Student: The site on this universal stress protein from Pseudomonadota mixes a strand's polar backbone with greasy side chains and charged helix surfaces. How does a minibinder meet all three kinds of chemistry?

The target sequence is: MYNRILVPVDGSPTSERALSEAIRLARLCSGAIRLLHVVDPITHVTGFERPDIYASRIRPALLDAGAQLLARASERVAAAGVPADTALHESISERVSEVVVEQARAWGADLIVIGTHGRRGIDRVLLGSDAEMVVRTSPVPVLLVRASAGPGTP

The 92-residue starting binder is: GNRTVTVKVIAEDDRLIVGITVDDDDDEPDYIFAFPEKKSDGPHFTVTIRKDDKKAIITIKLKNGKTLKFIIFFDDDDDDYFLAFFEEDDDD

Backbone model:
Amino acid sequence: MYNRILVPVDGSPTSERALSEAIRLARLCSGAIRLLHVVDPITHVTGFERPDIYASRIRPALLDAGAQLLARASERVAAAGVPADTALHESISERVSEVVVEQARAWGADLIVIGTHGRRGIDRVLLGSDAEMVVRTSPVPVLLVRASAGPGTP
Amino acid sequence: GNRTVTVKVIAEDDRLIVGITVDDDDDEPDYIFAFPEKKSDGPHFTVTIRKDDKKAIITIKLKNGKTLKFIIFFDDDDDDYFLAFFEEDDDD
Repeated sequence: MYNRILVPVDGSPTSERALSEAIRLARLCSGAIRLLHVVDPITHVTGFERPDIYASRIRPALLDAGAQLLARASERVAAAGVPADTALHESISERVSEVVVEQARAWGADLIVIGTHGRRGIDRVLLGSDAEMVVRTSPVPVLLVRASAGPGTP
Repeated sequence: GNRTVTVKVIAEDDRLIVGITVDDDDDEPDYIFAFPEKKSDGPHFTVTIRKDDKKAIITIKLKNGKTLKFIIFFDDDDDDYFLAFFEEDDDD
């Protein structure tokens, strides 16, 4: 049974599908959810030509959008009767996958639920993505949920 | 109606990968589980699937005595489904 489920969210259809599955599992297990959003700086802007634009406009907008996304996700989880909290993390020098795994360890997650596009078969899903790196490095089971072409999926 | 469940298991050196597909759309699994395992047993696992109109029970027994059990509940509405997962040790 899963008591502490970590769910990274980014507002995409894949993350929304993953959250729905995590809510179902949490209700069955009487578990709790931590909603995690990782703000990832633009990689090639680490040599940023206009750092004042990033600091004054881009970063505050990204943090605000992340906070709003977490608030909406938190409302969904609460409406389902599942205990939840949120974590907003700005990745400065870390990969998104590293933040996810460390948050799982620090919070004591016993399951990570991540959405994926499902573009590849099981033998290929582990290449070239943050989800693959989470799978390779997670100390706990990882459930990947495909945002499939099933009913209700755009 | 009759739902189709397909299970693929890939054993790697440090983890077991289990893919589960419902209704066999396009060979892409709907769920992929990755279990950290130090001794993955590729050809030394058994898979049993028991299915009726309401659920499917997938049991994977590993040589090291661990049992992975997945229960897929079929929703009566709109071809939806829900997955529960359990880990069990294979005790005496």

Tutor: Every structure and outcome here is computed, not measured. At the start, the binder's third strand pairs with the target strand running from Val142 to Arg146. Its first two strands reach the target's Ile122, while its seventh lies against the target's N-terminus and the helix bearing Arg24, Leu25 and Leu28. Each design mutates the best binder so far, the incumbent, and is compared with it.

Student: Binder Ile32, in the third strand, touches target Val125 and Leu144 and pairs with the latter's backbone. What does I32F do?

Tutor: It is expected to hurt, so the starting design stays. No reliable placement of the binder emerges. Possibly the broad ring is too bulky to let the two strands lie close together.

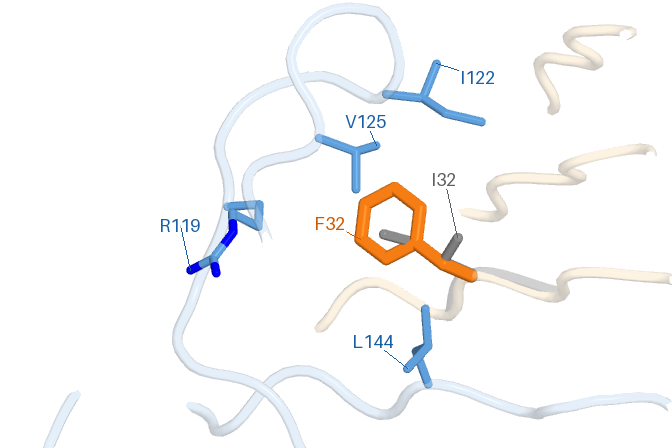
I32F near target Arg119, Ile122, Val125 and Leu144, with the old side chain gray, the new one orange and target residues blue. Only one of the repeated predictions is pictured each time, with dashes for its possible hydrogen bonds; only those that persist from model to model count as bonds in the text.

Student: What about V18Y? That second-strand valine only grazes target Ile122.

Tutor: The design is predicted to bind far worse and is dropped. Its position on the target becomes uncertain, leaving no contacts to interpret. A light touch need not mean spare room, and tyrosine may crowd either the interface or the binder's own fold.

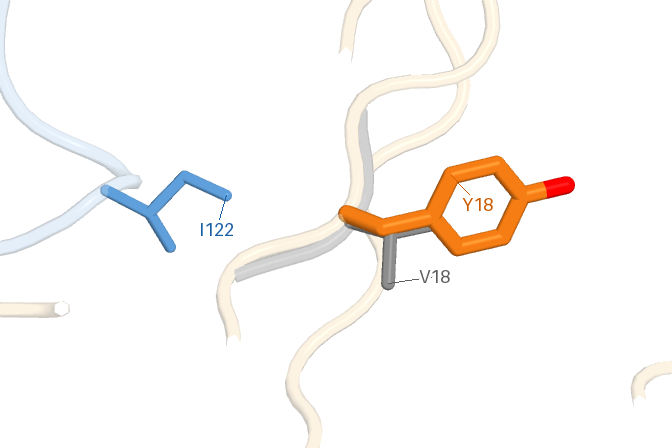
V18Y beside target Ile122.

Student: Y81F removes a hydroxyl from the seventh strand, where the tyrosine brushes target Glu21 and Arg24. Does that matter?

Tutor: It is expected to help, and this design becomes the incumbent. Binder Phe81 makes no lasting contact, but its neighbors rearrange: Leu83 meets target Leu25, Phe86 gains target Tyr2 and Leu25, and Phe85 leaves that tyrosine. The benefit may therefore be indirect, arising from how the strand settles against these hydrophobic residues.

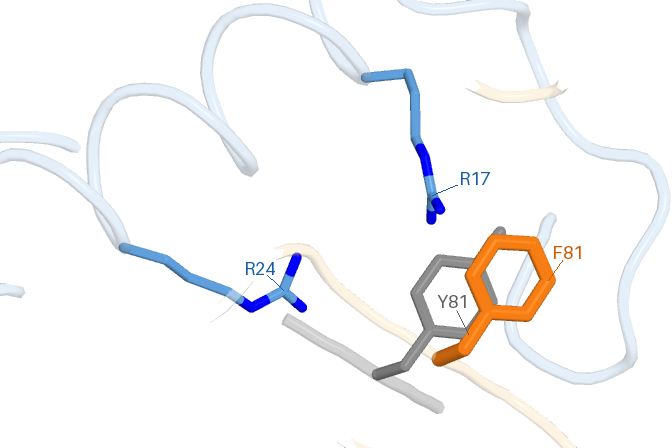
Y81F with target Arg17 and Arg24.

Student: Binder Asp30, in the third strand, holds target Arg146 through both backbone pairing and a salt bridge. How does D30E fare?

Tutor: Predicted binding is worse, so aspartate stays. Glutamate only skims the arginine, and both interactions disappear. Although the charge is unchanged, the longer side chain may pull the backbone out of its pairing geometry.

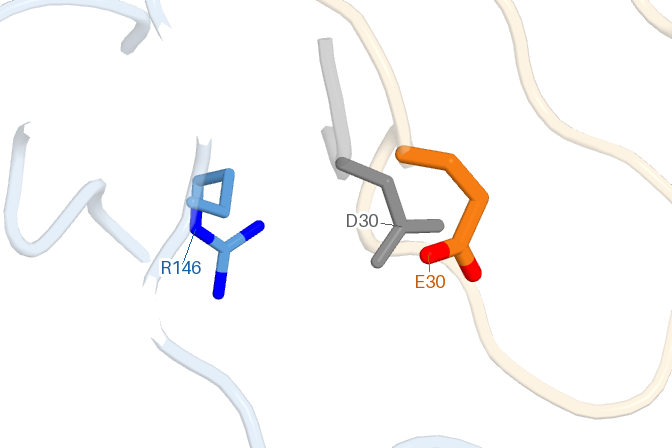
D30E beside target Arg146.

Student: Farther along that strand, Pro36 rests on target Val140 and Pro141. What happens with P36L?

Tutor: This mutation is expected to hurt and is not kept. Leucine contacts target Pro139 instead, while binder Asp30 picks up target Ala149. Proline's compact ring and restricted backbone probably suit this target loop better than a projecting side chain does.

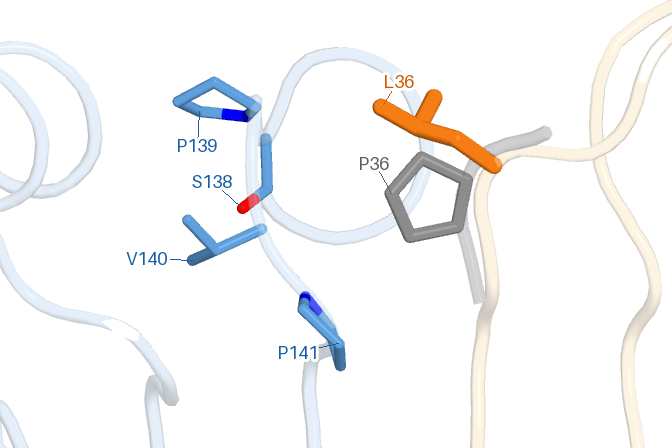
P36L with target Ser138, Pro139, Val140 and Pro141.

Student: In the seventh strand, binder Leu83 now lies against target Leu25. And L83K?

Tutor: It is predicted to bind worse, leaving the incumbent in place. Lysine touches target Leu28 instead. Some contacts appear elsewhere, but binder Phe82 loses target Arg24, and binder Phe86 loses target Leu25 and Leu111. A charged group is costly to bury among leucines, which may unsettle the neighboring stretch.

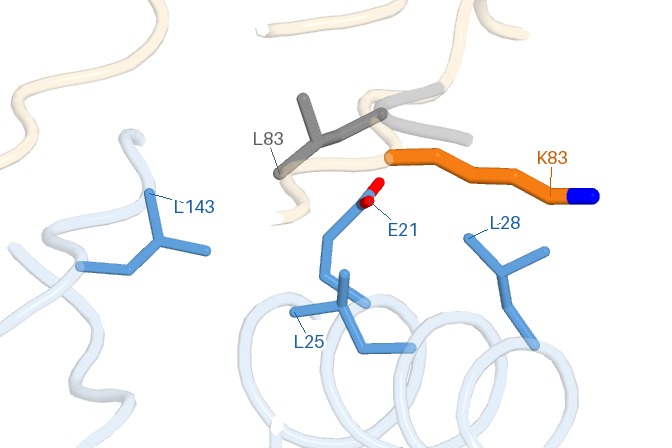
L83K among target Glu21, Leu25, Leu28 and Leu143.

Student: I17V/D78N shortens a second-strand residue that touches target Ile122 and neutralizes a loop residue with no regular partner. What is the result?

Tutor: Predicted binding is about the same, and neither mutation is carried forward. Valine only grazes target Ile122, and the asparagine finds no steady partner. Full contact there seems dispensable, unless the two changes offset each other.

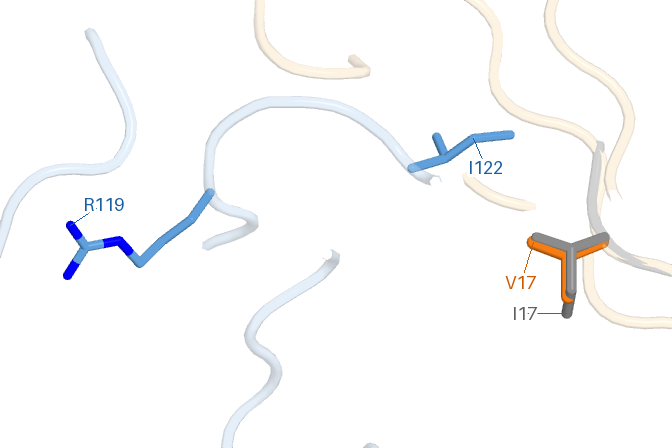
I17V near target Arg119 and Ile122.

Student: Back at binder Pro36, still against target Val140 and Pro141, what does P36I give?

Tutor: A design predicted to bind far worse, so proline remains. There is no dependable bound arrangement. Like leucine, isoleucine gives up the ring, and its branch next to the backbone may be harder still to accommodate.

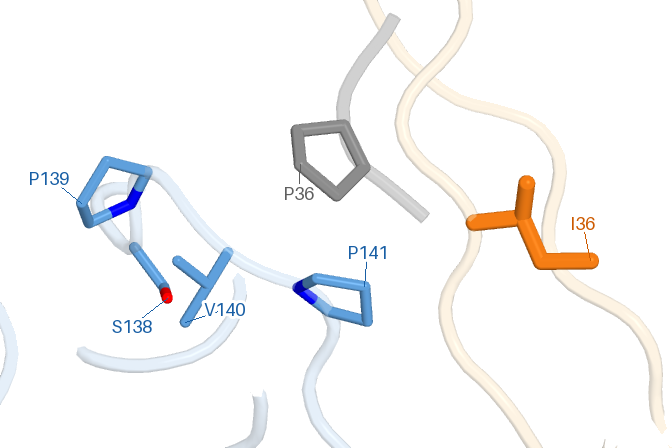
P36I laid onto the incumbent's pose, with target Ser138, Pro139, Val140 and Pro141.

Student: Binder Phe82, in the seventh strand, leans on target Arg24. How about F82L?

Tutor: That is expected to hurt, and phenylalanine stays. Leucine touches target Arg24 and Leu28, and binder Asp80 gains a salt bridge to that arginine. However, binder Leu83 and Phe86 both leave target Leu25. A flat aromatic face may suit the arginine better and help position the strand.

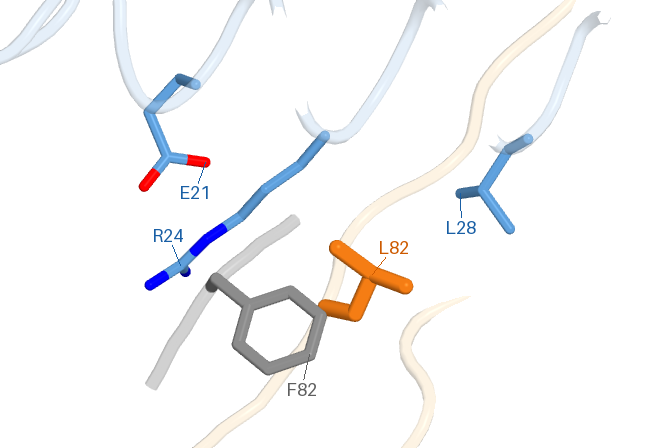
F82L with target Glu21, Arg24 and Leu28.

Student: G19T adds a side chain in the second strand, where glycine hardly reaches target Ile122. What follows?

Tutor: The design is predicted to bind worse and is set aside. Threonine gains no consistent target contact, while the seventh strand shifts its packing away from target Leu25. The contacts offer no clear cause.

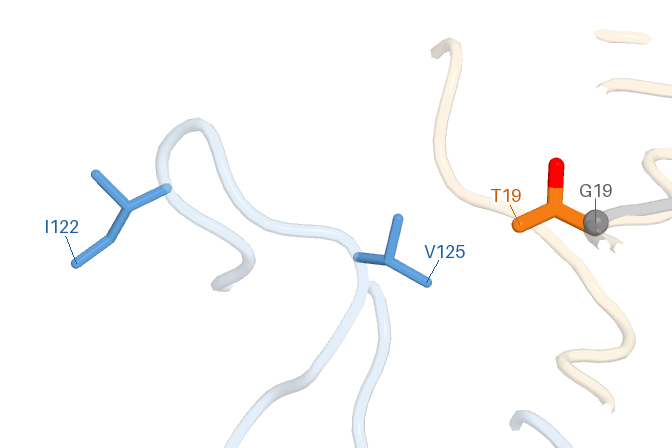
G19T near target Ile122 and Val125.

Student: What about I10L/A84E? Binder Ile10, in the first strand, contacts target Ile122 and Asp123, while binder Ala84, in the seventh, brushes target Leu28.

Tutor: Together they are expected to help, and both enter the incumbent. The binder shifts on the target. Its Leu10 has no steady contact, its Glu84 lies against target Leu28, and its Leu83 moves from target Leu25 to Leu143. Binder Glu28 also gains a backbone hydrogen bond to target Arg146. Glutamate's methylene groups may cover the leucine while its charge stays in water, but neither mutation can be credited alone.

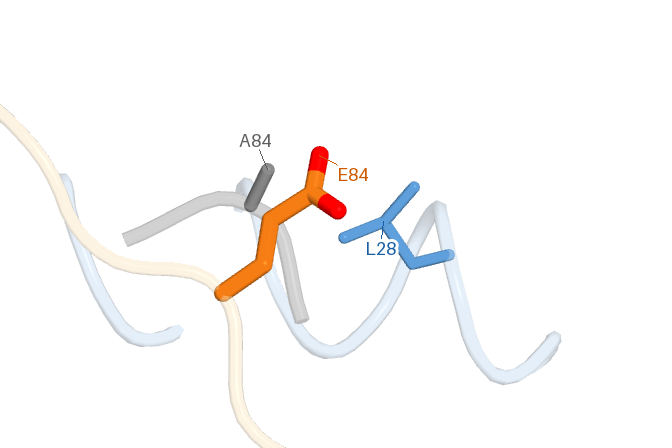
A84E beside target Leu28.

Student: In that pose, binder Phe85 on the seventh strand touches target Tyr2 again. What does F85I do?

Tutor: This design is predicted to bind far better and takes over as the incumbent. Isoleucine keeps target Tyr2 and adds Leu25 and Leu143, while binder Ile32 gains target Leu127. The branched side chain apparently fits where the target's N-terminus, helix and strand meet, a recess that the larger flat ring may be unable to enter.

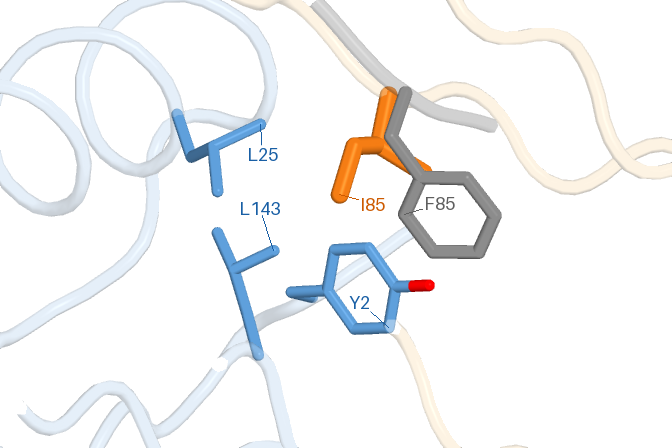
F85I among target Tyr2, Leu25 and Leu143.

Student: Binder Ala34, in the third strand, touches target Val135 and pairs with the backbone of target Val142. Binder Glu84 lies on target Arg24 and Leu28. How does A34L/E84V fare?

Tutor: It is expected to hurt greatly, and both mutations are discarded. No trustworthy complex emerges. Leucine might pry the paired strands apart, or valine might fit the helix poorly; this design cannot separate those possibilities.

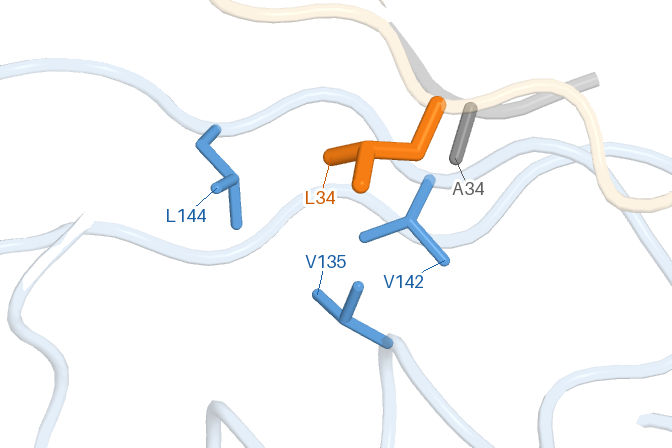
A34L with target Val135, Val142 and Leu144.

Student: F82Y adds a hydroxyl to the binder ring resting on target Arg24. What is the effect?

Tutor: Expected binding hardly changes, so the incumbent stands. Tyrosine keeps the arginine contact, although binder Ile32 loses target Leu127. Taken with F82L, this suggests that the aromatic ring is the useful feature.

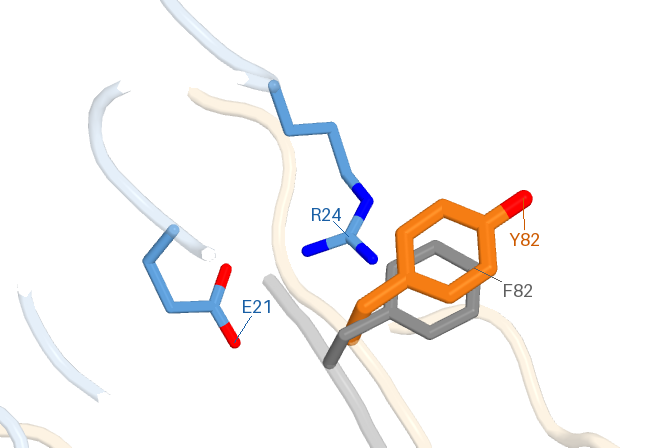
F82Y near target Glu21 and Arg24.

Student: And R15M/F81N? Binder Arg15, in the second strand, lies on target Val135 and Arg136 and hydrogen-bonds to their backbones and that of Ser138. Binder Phe81 now makes a backbone hydrogen bond to target Arg17.

Tutor: The pair is predicted to bind worse and is not kept. Asparagine preserves the bond to target Arg17, but methionine retains only the packing on target Val135. Losing arginine's hydrogen bonds at the end of the target helix is a plausible cause, though F81N may contribute.

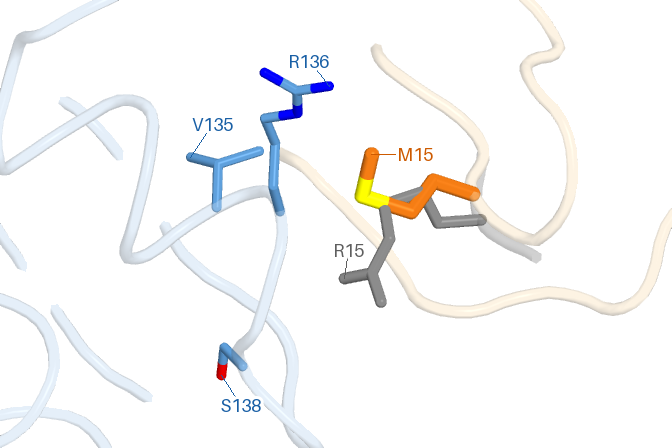
R15M with target Val135, Arg136 and Ser138.

Student: D30A/A34S changes the binder aspartate that pairs and forms a salt bridge with target Arg146, and the alanine against target Val135 and Val142. What comes of it?

Tutor: Predicted binding is roughly level, and the incumbent stays. Both backbone pairings survive, and serine adds a hydrogen bond to the backbone of target Val135. Target Arg146 loses its salt bridges to binder Asp26 and Asp30. Set beside D30E, this suggests that pairing matters more than charge here, although serine could be compensating.

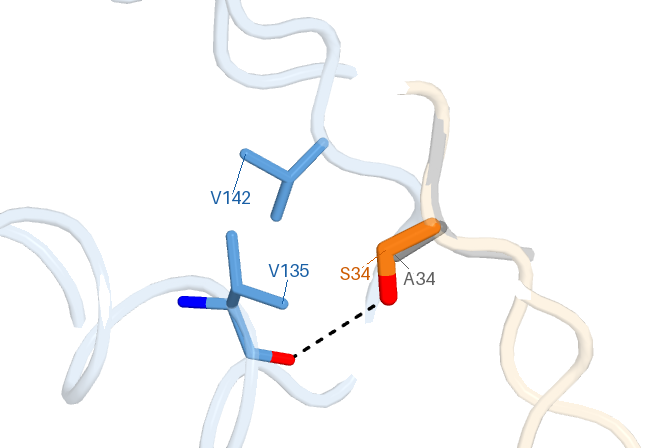
A34S beside target Val135 and Val142.

Student: Which design is best overall?

Tutor: The one carrying I10L/Y81F/A84E/F85I, which is predicted to bind far better than the start, with a confidently modelled interface.

Its sequence is: GNRTVTVKVLAEDDRLIVGITVDDDDDEPDYIFAFPEKKSDGPHFTVTIRKDDKKAIITIKLKNGKTLKFIIFFDDDDDDFFLEIFEEDDDD

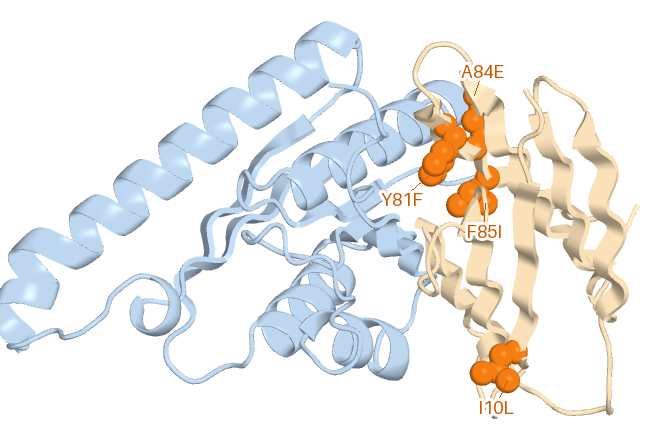
The whole final complex, with the target pale blue, the binder pale orange and the side chains that differ from the start as orange spheres.

Student: So what does this target want from a binder?

Tutor: The predictions favor a strand whose positions 30, 32 and 34 pair with the backbones of target Arg146, Leu144 and Val142. On the binder, that goes with isoleucine at 32, probably a small residue at 34, and proline at 36. Binder Arg15 appears useful for hydrogen bonding to the target backbone around Val135.

Along the binder's seventh strand, they favor phenylalanine at 81, an aromatic ring at 82, leucine over lysine at 83 and, most clearly, isoleucine at 85, reaching target Tyr2, Leu25 and Leu143. Binder Glu84 is supported only in company with Leu10. They disfavor added bulk at binder positions 18, 19 and 32, a longer acid at 30, and leucine or isoleucine at 36. Overall, they favor keeping the backbone pairing intact and matching the shape of the hydrophobic patch beside it.